# Designing a minibinder for an Allomuricauda hydrolase

The target is an SGNH/GDSL hydrolase family protein from Allomuricauda.

Target sequence: MVHKLSEGYVDMYYPKFTQSAKSLIIGLSRADEGIDPYTLENGLPEEYNGPVVNFASNQNYFGSVYLDAIKEKLVDTGNSEKRFFIVTVSPGSFTAPKGFGTKGIEAMDRKTAIGRANDFTSMPNYSYIMNCYGNGLYNAFIDSYSGGNLTTHTNGWNEVSLESPTFNITQEVIKDWKRKNLAYFERRLPKEEVKPYRLEWFGKTLEHLKSKGDVFLVRMPADKEVIEFENKNLPTFKTLMDSITHAYQIPYLDYSIGNKSFGTYDGSHLYSESAKEFSTILARDMLRHLKNQP

Starting minibinder sequence: MLETIIFMIRSILQFLENLLFFAEVFGADEKNIKALKKIVKKVRDLLDEAEGGKEEEAEKFFDEFMGIFKEMNEKLDHEELMYIYEKH

Structure prediction before any mutation:
């Protein structure tokens, strides 16, 4: 445990807290694993070069807590600097437990790493270590057969490879994990609902980022069955996103359609080569929109 | 020594409480929730004991702490809990 700290490792989320960002990737676990900042930089003009940080993580829902953390991540830049923000969304981005009001939602959000840390840019990040080390400690002592498949990058991307020295995520494993993922969605769905609080702070987040640079709203690709489940649960989602992006004058890039070219390891999360391929295509589509601006 | 052990116990308790919270909210298996609740109580009780303890008791608290990790490895479905925590 102590030797991992001496080598600069804490846990899979720590690199997201150790640097300021010019450009950010925002959202949940699909973005955390699906978007490689290095691949994005390589596909965009040099004036958009780094630091680009993947600041997405499971439990990073739209709210006052996440927006405060985002504000702390961003460097001060001059008017001539080009920067971008990828804001990822799914129907689940806007939910919270049915019984939660605003205070309950804020209390839940404060339990996450972005809610517990009060320093988002230092290396070493002593605030993160003092308040968030339990994840790394837990993982150091539990038996895990799939931990070797994870590579945590300094830019915040969490890459999941299908092959590792200790475990291979075979097609049979993917089939089983997808089944478990879908069963999990069925258990979760009745417990949550869309909350006005999430939509309010989503709008405030878009407004803030729009004032700082080029904003792209992105729906991540996933397997057909997962997308169908989400669309059934919130059939008005596309209309809602179209309305919001029109109001804020930002592009909406929907990759939930025609997603067969992006392989997942569990129905929801892109594995290494698919994430690189997706990031290449995302950069291309972003560049197309940037070239069409006045 | 004792302060380091207290920090480790407090850190794991905070993580386990968060893990339990998200497991309950997002629908982990009930057997896994029950097992995790028991473990959280043990860690909380150990933290309370250690925070009131003396430096010469540090090794005892560490041994109890490591015993709880052995129980965690035996009783919890770590794959389900971590999936809910990391892959939501």
């Amino acid at each position: 445990m102590v030797h991992k700290l001496s080598e600069g490792y804490v846990d899979m989320y720590y690199p997201k807290f150790t640097q300021s960002a010019k450009s950010l990737i925002i959202g949940l676990s699909r973005a955390d694993e699906g978007i490689d900042p290095y691949t994005l930089e390589n596909g965009l003009p040099e004036e958009y070069n780094g630091p680009v940080v993947n600041f997405a993580s499971n439990q990073n829902y739209f709210g006052s807590v996440y927006l405060d953390a985002i504000k702390e991540k961003l460097v001060d830049t001059g008017n001539s600097e080009k920067r971008f923000f990828i804001v990822t969304v799914s129907p689940g981005s806007f939910t919270a437990p049915k019984g939660f009001g605003t205070k309950g939602i804020e209390a839940m959000d404060r339990k996450t790493a972005i809610g517990r840390a009060n320093d988002f840019t230092s290396m070493p990040n002593y605030s993160y270590i003092m308040n968030c080390y339990g994840n790394g400690l837990y993982n150091a002592f539990i038996d895990s057969y799939s931990g070797g498949n994870l590579t945590t990058h300094t830019n915040g991307w969490n890459e999941v490879s299908l092959e590792s020295p200790t475990f291979n995520i075979t097609q049979e494993v993917i089939k089983d994990w997808k089944r478990k993922n879908l069963a999990y969605f069925e258990r979760r769905l009745p417990k949550e609902e869309v909350k006005p609080y999430r939509l309010e702070w989503f709008g405030k987040t878009l407004e803030h980022l729009k004032s700082k640079g080029d904003v792209f709203l992105v729906r991540m690709p996933a397997d057909k069955e997962v997308i169908e489940f989400e669309n059934k649960n919130l059939p008005t989602f596309k209309t809602l996103m179209d309305s919001i992006t029109h109001a804020y004058q930002i592009p909406y890039l929907d990759y939930s359609i025609g997603n067969k070219s992006f392989g997942t390891y569990d129905g929801s999360h892109l594995y290494s080569e698919s994430a690189k391929e997706f990031s290449t295509i995302l950069a291309r589509d972003m560049l197309r929109h940037l070239k069409n601006q006045p | 020594m004792l302060e380091t052990i207290i920090f480790m116990i407090r850190s794991i308790l905070q993580f386990l409480e968060n893990l339990l919270f998200f497991a309950e909210v997002f629908g982990a298996d009930e057997k896994n929730i029950k097992a995790l609740k028991k473990i959280v109580k043990k860690v909380r009780d150990l933290l309370d004991e250690a925070e009131g303890g003396k430096e010469e008791e540090a090794e005892k608290f560490f041994d109890e702490f490591m015993g709880i990790f052995k129980e965690m490895n035996e009783k919890l479905d770590h794959e389900e809990l971590m999936y809910i925590y990391e892959k939501h």

Every structure and outcome here is a computer prediction, untested in the lab.

Mutant 1. The replacement I12L alters a residue in the binder's first helix that rests against the target's L137 and Y138. How does it stack up against the starting design? Prediction: it comes out ahead on binding and becomes the incumbent, the design on which further replacements are made. Leucine keeps the contact with Y138 and gives up L137. Moving the side chain's branch point may suit the helix or the fit against the tyrosine, but the contacts alone don't explain the gain.

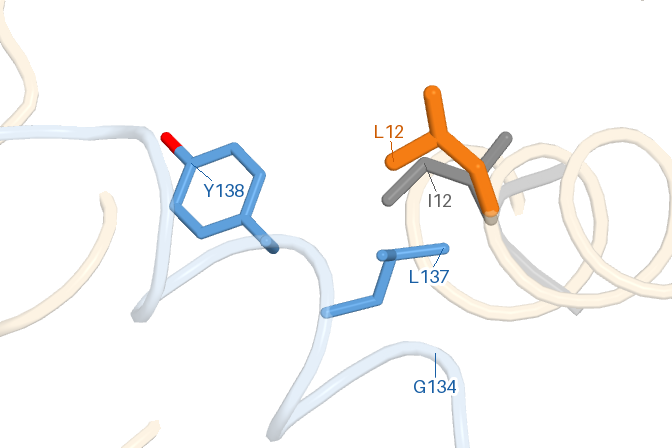
I12L, with the old binder side chain in gray, the new one in orange, and the target's G134, L137 and Y138 in blue. The close-ups each come from a single predicted structure, whose polar contacts are dashed; the text goes by what most predictions agree on, which may be fewer bonds.

Mutant 2. Binder F7, also in helix 1, lies against the target's M130 and Y133. What's the verdict on F7R? Prediction: very unfavorable, with far weaker binding. The arginine finds no lasting partner on the target. Methionine and tyrosine offer a largely nonpolar surface, which probably suits a phenyl ring much better than a charged group that prefers water.

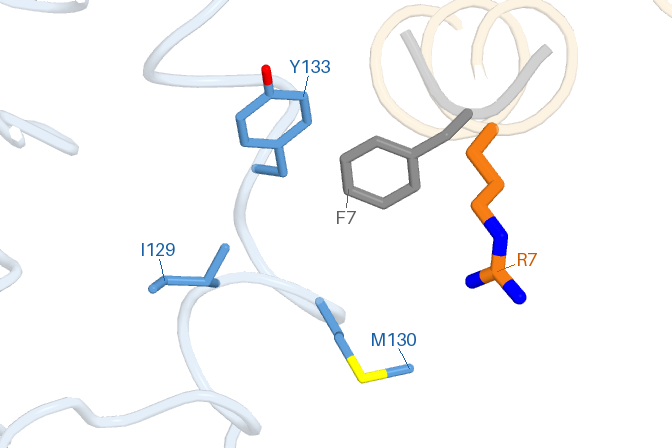
F7R beside the target's I129, M130 and Y133.

Mutant 3. In helix 4, binder K87 forms a salt bridge with the target's E33, hydrogen-bonds to Y265 and touches H269. Does K87R bind more tightly than the incumbent? Prediction: no, about as tightly, so lysine stays. The arginine settles among different target residues, touching Y61 and pairing with E192 while close to the like charge of R188. One set of interactions seems to have been traded for another of similar worth.

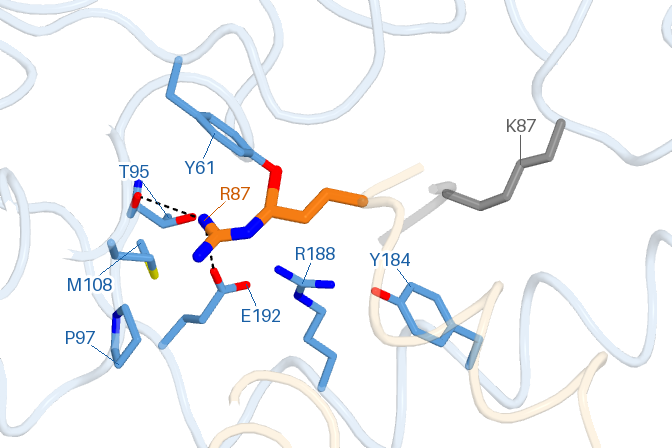
K87R, with the old binder laid onto the new pose, among target residues including Y61, R188 and E192.

Mutant 4. F65M replaces a ring in binder helix 3 that leans on the target's L137. Where does this mutant stand against the incumbent? Prediction: roughly level on binding, and it is not kept. Methionine makes no consistent target contact, while binder F69 picks up the target's Y138. Either the original contact matters little or the neighbor makes up for it.

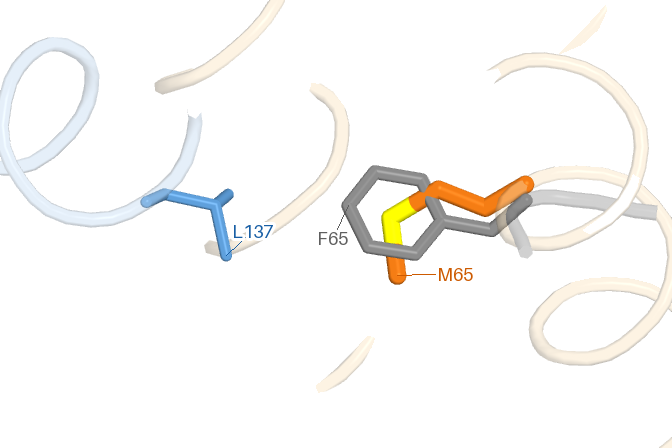
F65M with the target's L137.

Mutant 5. Q14W, G27Q and M82Y arrive together. Binder Q14 only grazes the target's R116 and N131, the backbone of loop residue G27 hydrogen-bonds to target R187, and M82 sits against target Y138. What's the verdict on the trio? Prediction: unfavorable, with weaker binding. W14 meets R116, and Q27 keeps the backbone bond while adding a hydrogen bond to target K191. Y82, however, leaves Y138, and binder H88 loses contacts with target N58 and R188. These losses may outweigh the gains, though no single replacement can be blamed.

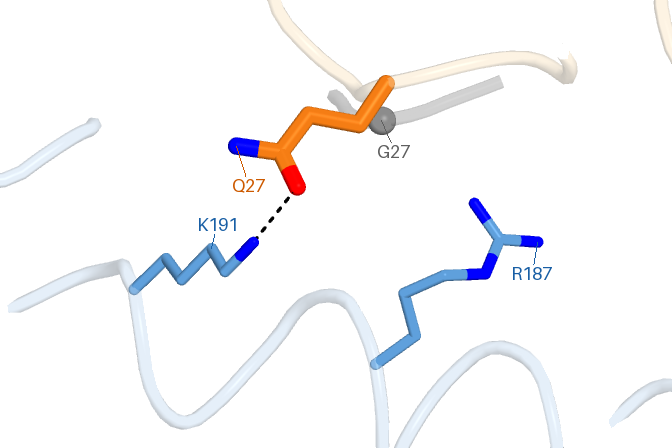
G27Q near the target's R187 and K191.

Mutant 6. Binder N18, in helix 1, hydrogen-bonds to the backbone of the target's K111. Does N18H hold the target more tightly than the incumbent does? Prediction: no, the hold is much the same, and asparagine remains. Histidine rests against target K111 and T112 without that bond, while binder F21 and F22 both lose touch with K111. The ring may simply gain contact at its neighbors' expense.

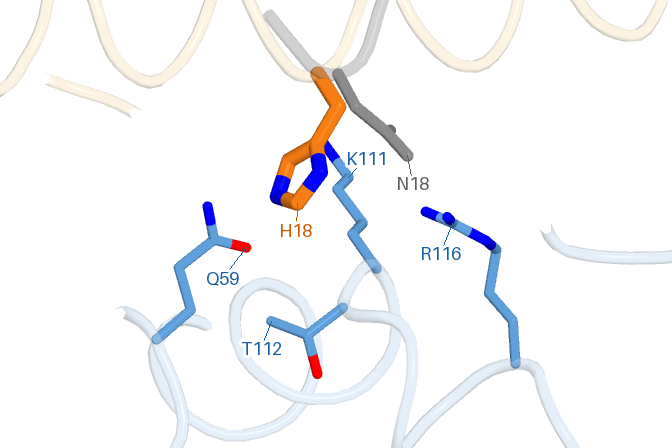
N18H among the target's Q59, K111, T112 and R116.

Mutant 7. In helix 3, binder N73 hydrogen-bonds to the backbone of the target's F141 and touches I142. How does N73Y compare with the incumbent? Prediction: it falls behind on binding. Tyrosine still reaches I142, but the hydrogen bond goes, as does binder M72's contact with I142. A compact amide is probably better shaped to pair with this stretch of target backbone than a bulky ring is.

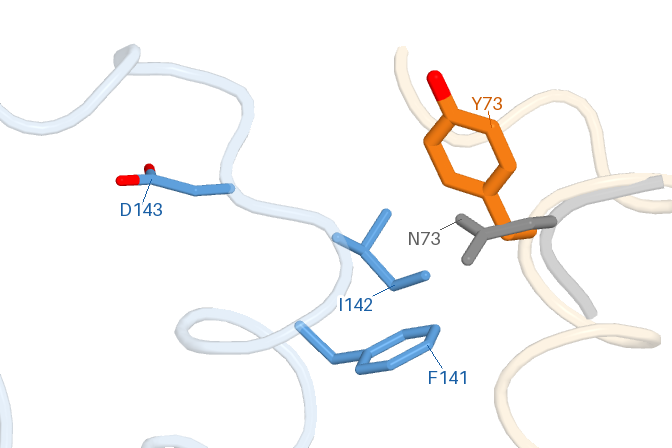
N73Y alongside the target's F141, I142 and D143.

Mutant 8. This one combines L12I, F21E and E79K. Binder L12 touches target Y138, F21 nestles against target F100, M108 and K111, and E79 forms a salt bridge with target K180. What's the verdict on the combination? Prediction: strongly unfavorable, with much weaker binding. I12 regains target L137 but undoes the earlier improvement. E21 pairs with K111 while abandoning F100 and M108, and K79 loses the salt bridge, merely brushing target Y145. Lost nonpolar contact and a reversed charge could both add to the cost, in shares that can't be separated.

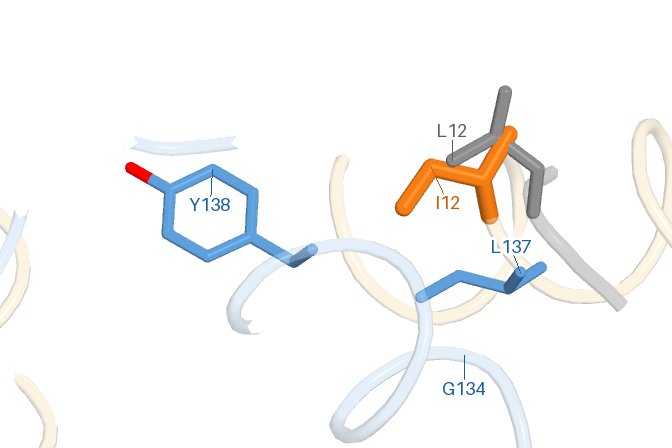
L12I with the target's G134, L137 and Y138.

Mutant 9. Midway along helix 1, binder F15 spreads across the target's G134, N135 and Y138. Is F15N a tighter binder than the incumbent? Prediction: no, a weaker one. Of those partners, asparagine retains only G134. Glycine leaves room on a helix surface, and a broad ring likely covers that space and reaches Y138 in a way that a small polar side chain cannot.

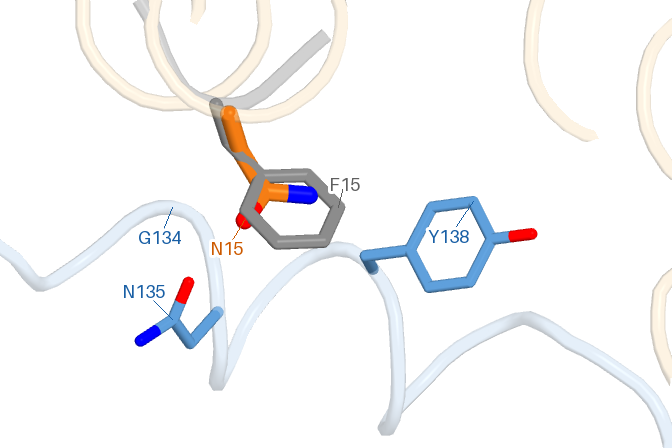
F15N facing the target's G134, N135 and Y138.

Mutant 10. The replacements are L16Y, F22R and H88N. Binder L16 touches target Y138, F22 contacts target Q59, M108 and K111, and the terminal H88 lies against target Y184 and R188, with hydrogen bonds to R188 and N58. How does this set measure up to the incumbent? Prediction: it trails on binding. Y16 stays on Y138, while R22 hydrogen-bonds to Q59 but loses M108 and K111. N88 leaves Y184 and gains hydrogen bonds to target S29, R30 and Y61. New polar bonds may not repay the lost ring contacts, though the replacements aren't tested apart.

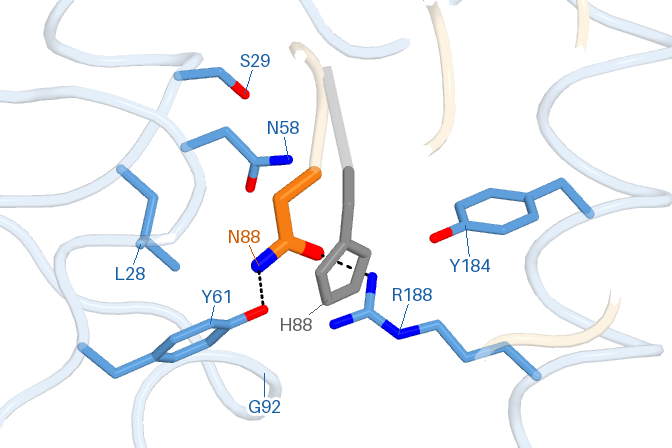
H88N among target residues including L28, S29, Y61, Y184 and R188.

Mutant 11. N18D puts a negative charge on the binder side chain that hydrogen-bonds to the backbone of target K111. What's the verdict? Prediction: favorable, as binding improves, and this is the new incumbent. Aspartate forms salt bridges with the target's K111 and R116, and binder Q14 gains a hydrogen bond to R116. The likely benefit is a charge that complements this basic patch with almost no change in size.

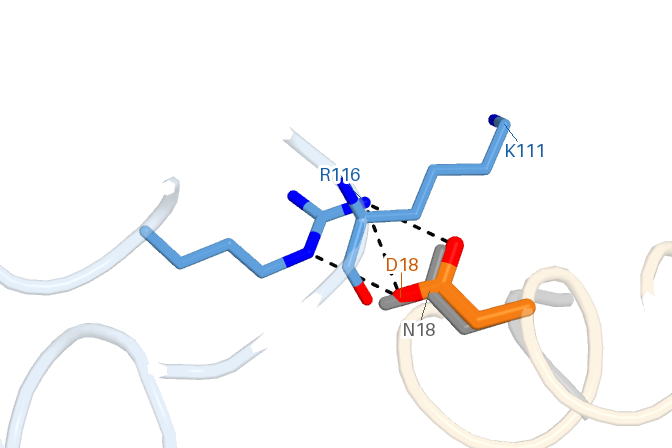
N18D with the target's K111 and R116.

Mutant 12. Binder L19 is among the helix 1 residues gathered around the target's Y138. Does L19M bind more tightly than the incumbent? Prediction: no, about equally, so leucine is retained. Methionine keeps the Y138 contact. Elsewhere, binder F26 gains target Y184 and D18 loses its bridge to target K111. Either nonpolar side chain appears able to do the job here.

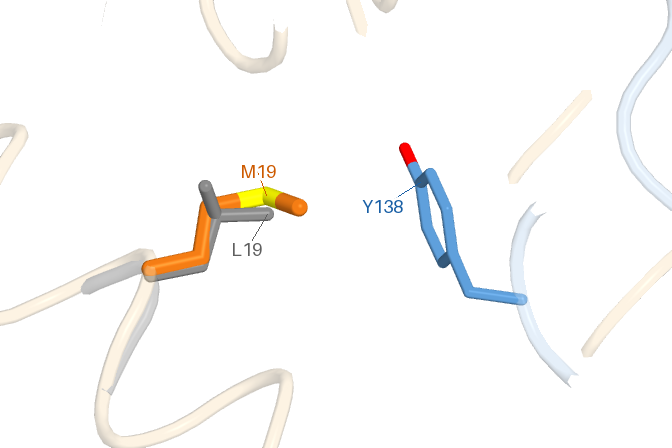
L19M next to the target's Y138.

Mutant 13. Binder V43 sits in helix 2 and has no regular contact with the target. How does V43T stack up against the incumbent? Prediction: about even on binding, and valine stays. Threonine makes no regular contact either. A similarly shaped side chain away from the interface presumably changes little that the target can sense.

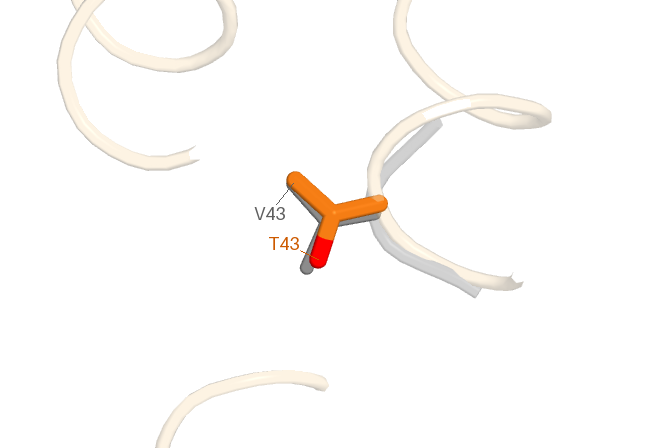
V43T, with no target residue near enough to be drawn.

Mutant 14. F7M, F26Y and L76Y are made at once. Binder F7 rests on target M130 and Y133, F26 on target R188 and E192, and loop residue L76 just skims target Y138. What's the verdict on these three? Prediction: unfavorable, as binding weakens. Y26 keeps its partners and adds target Y184, but Y76 has no stable contact and M7 hardly reaches M130. Losing the ring at position 7 is a plausible cause, given F7R, although this mutant doesn't isolate it.

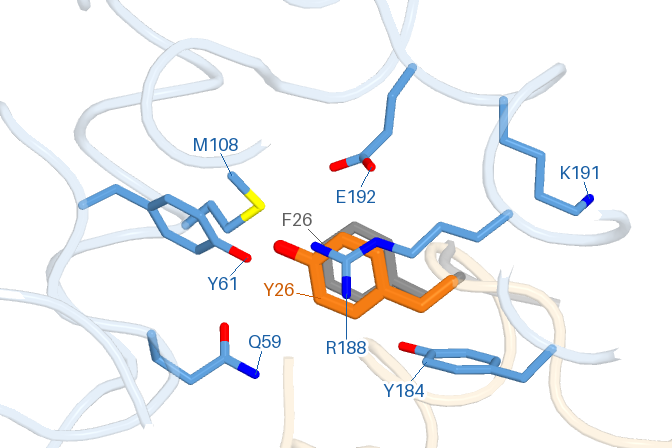
F26Y among target residues including Y184, R188 and E192.

Mutant 15. D18E adds a methylene group to the binder side chain that bridges the target's K111 and R116. Does it grip more tightly than the incumbent? Prediction: no, less tightly. Glutamate pairs only with R116, binder Q14 loses its hydrogen bond to that arginine, and binder F22 slips off K111. Since the charge is unchanged, the shorter side chain probably fits the local geometry better.

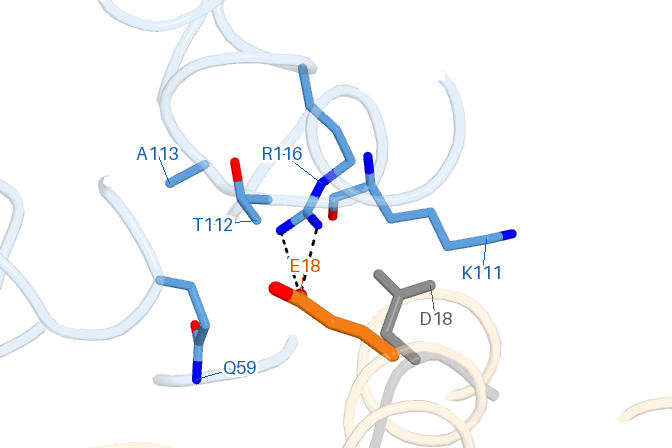
D18E near target residues including K111, T112 and R116.

Mutant 16. Here F22W comes with D48K and M82L. Binder F22 contacts target Q59, M108 and K111, D48 in helix 2 has no settled target partner, and M82 touches target Y138. How does the group fare against the incumbent? Prediction: it moves ahead on binding, and all three replacements are carried forward. W22 stays against Q59 and M108 and adds a hydrogen bond to Q59, L82 keeps Y138, and K48 remains unengaged. Binder E79 gains hydrogen bonds along the target's S144–S146 loop, while binder D18, F21 and W22 all let go of K111, so that lysine seems dispensable here. Tryptophan may help by offering both a ring and a hydrogen bond donor, but the credit belongs to the set.

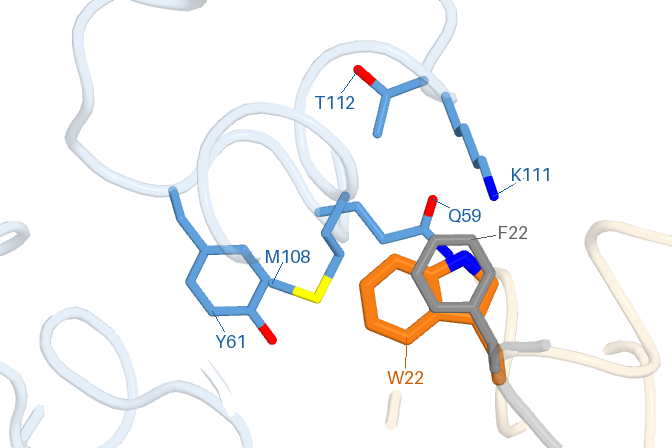
F22W among target residues including Q59, M108 and K111.

Mutant 17. Binder F7 still lies on the target's M130 and Y133. What's the verdict on F7Q, which puts a neutral polar side chain there? Prediction: unfavorable, with binding weaker than the incumbent's. Glutamine loses Y133 and makes only glancing contact with M130. Arginine and methionine also fail to hold this patch, which suggests that the ring's flat shape matters as well as its nonpolar character.

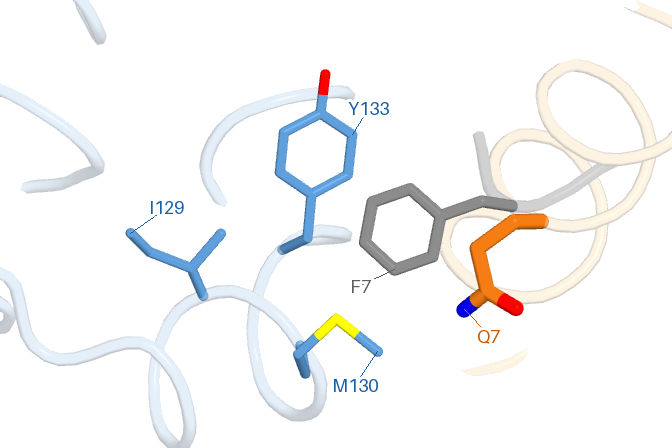
F7Q beside the target's I129, M130 and Y133.

The best design overall is mutant 16, which carries I12L, N18D, F22W, D48K and M82L. It is predicted to bind far better than the starting design, and its interface is modelled with confidence.

Final sequence: MLETIIFMIRSLLQFLEDLLFWAEVFGADEKNIKALKKIVKKVRDLLKEAEGGKEEEAEKFFDEFMGIFKEMNEKLDHEELLYIYEKH

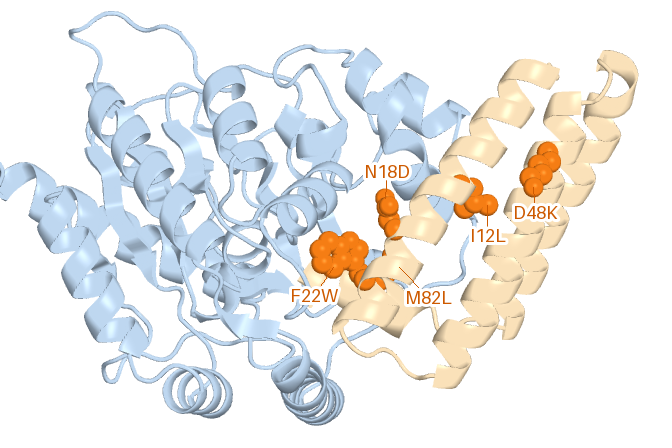
The whole final complex, with the target in pale blue, the binder in pale orange and the side chains that differ from the start as orange spheres.

So what does this target want from a binder? The predictions favor nonpolar cover over the target's surface from M130 to F141, especially Y138. The clearest evidence is for phenylalanine at binder positions 7 and 15, and for leucine over isoleucine at 12. Binder L16, L19, M72, H78 and L82 also surround Y138, with methionine tolerated at 19. Aromatic rings at binder positions 21 and 22, facing target F100, M108 and Q59, look useful too, though that evidence comes from combined replacements.

At polar sites, the predictions favor side chains of a particular reach: a short aspartate at binder position 18 beside target R116, and asparagine at 73 for the target backbone near F141. Helix 4 extends the modelled interface, with binder E79 on the target's S144–S146 loop, Y83 on target N181 and D266, and K87 on target E33.

The predictions argue against removing the rings at binder positions 7 and 15, lengthening the acid at 18, or putting a bulky ring at 73. They also counsel caution about trading aromatic contact for a new salt bridge or hydrogen bond, since the mutants that include such a trade are expected to bind more weakly.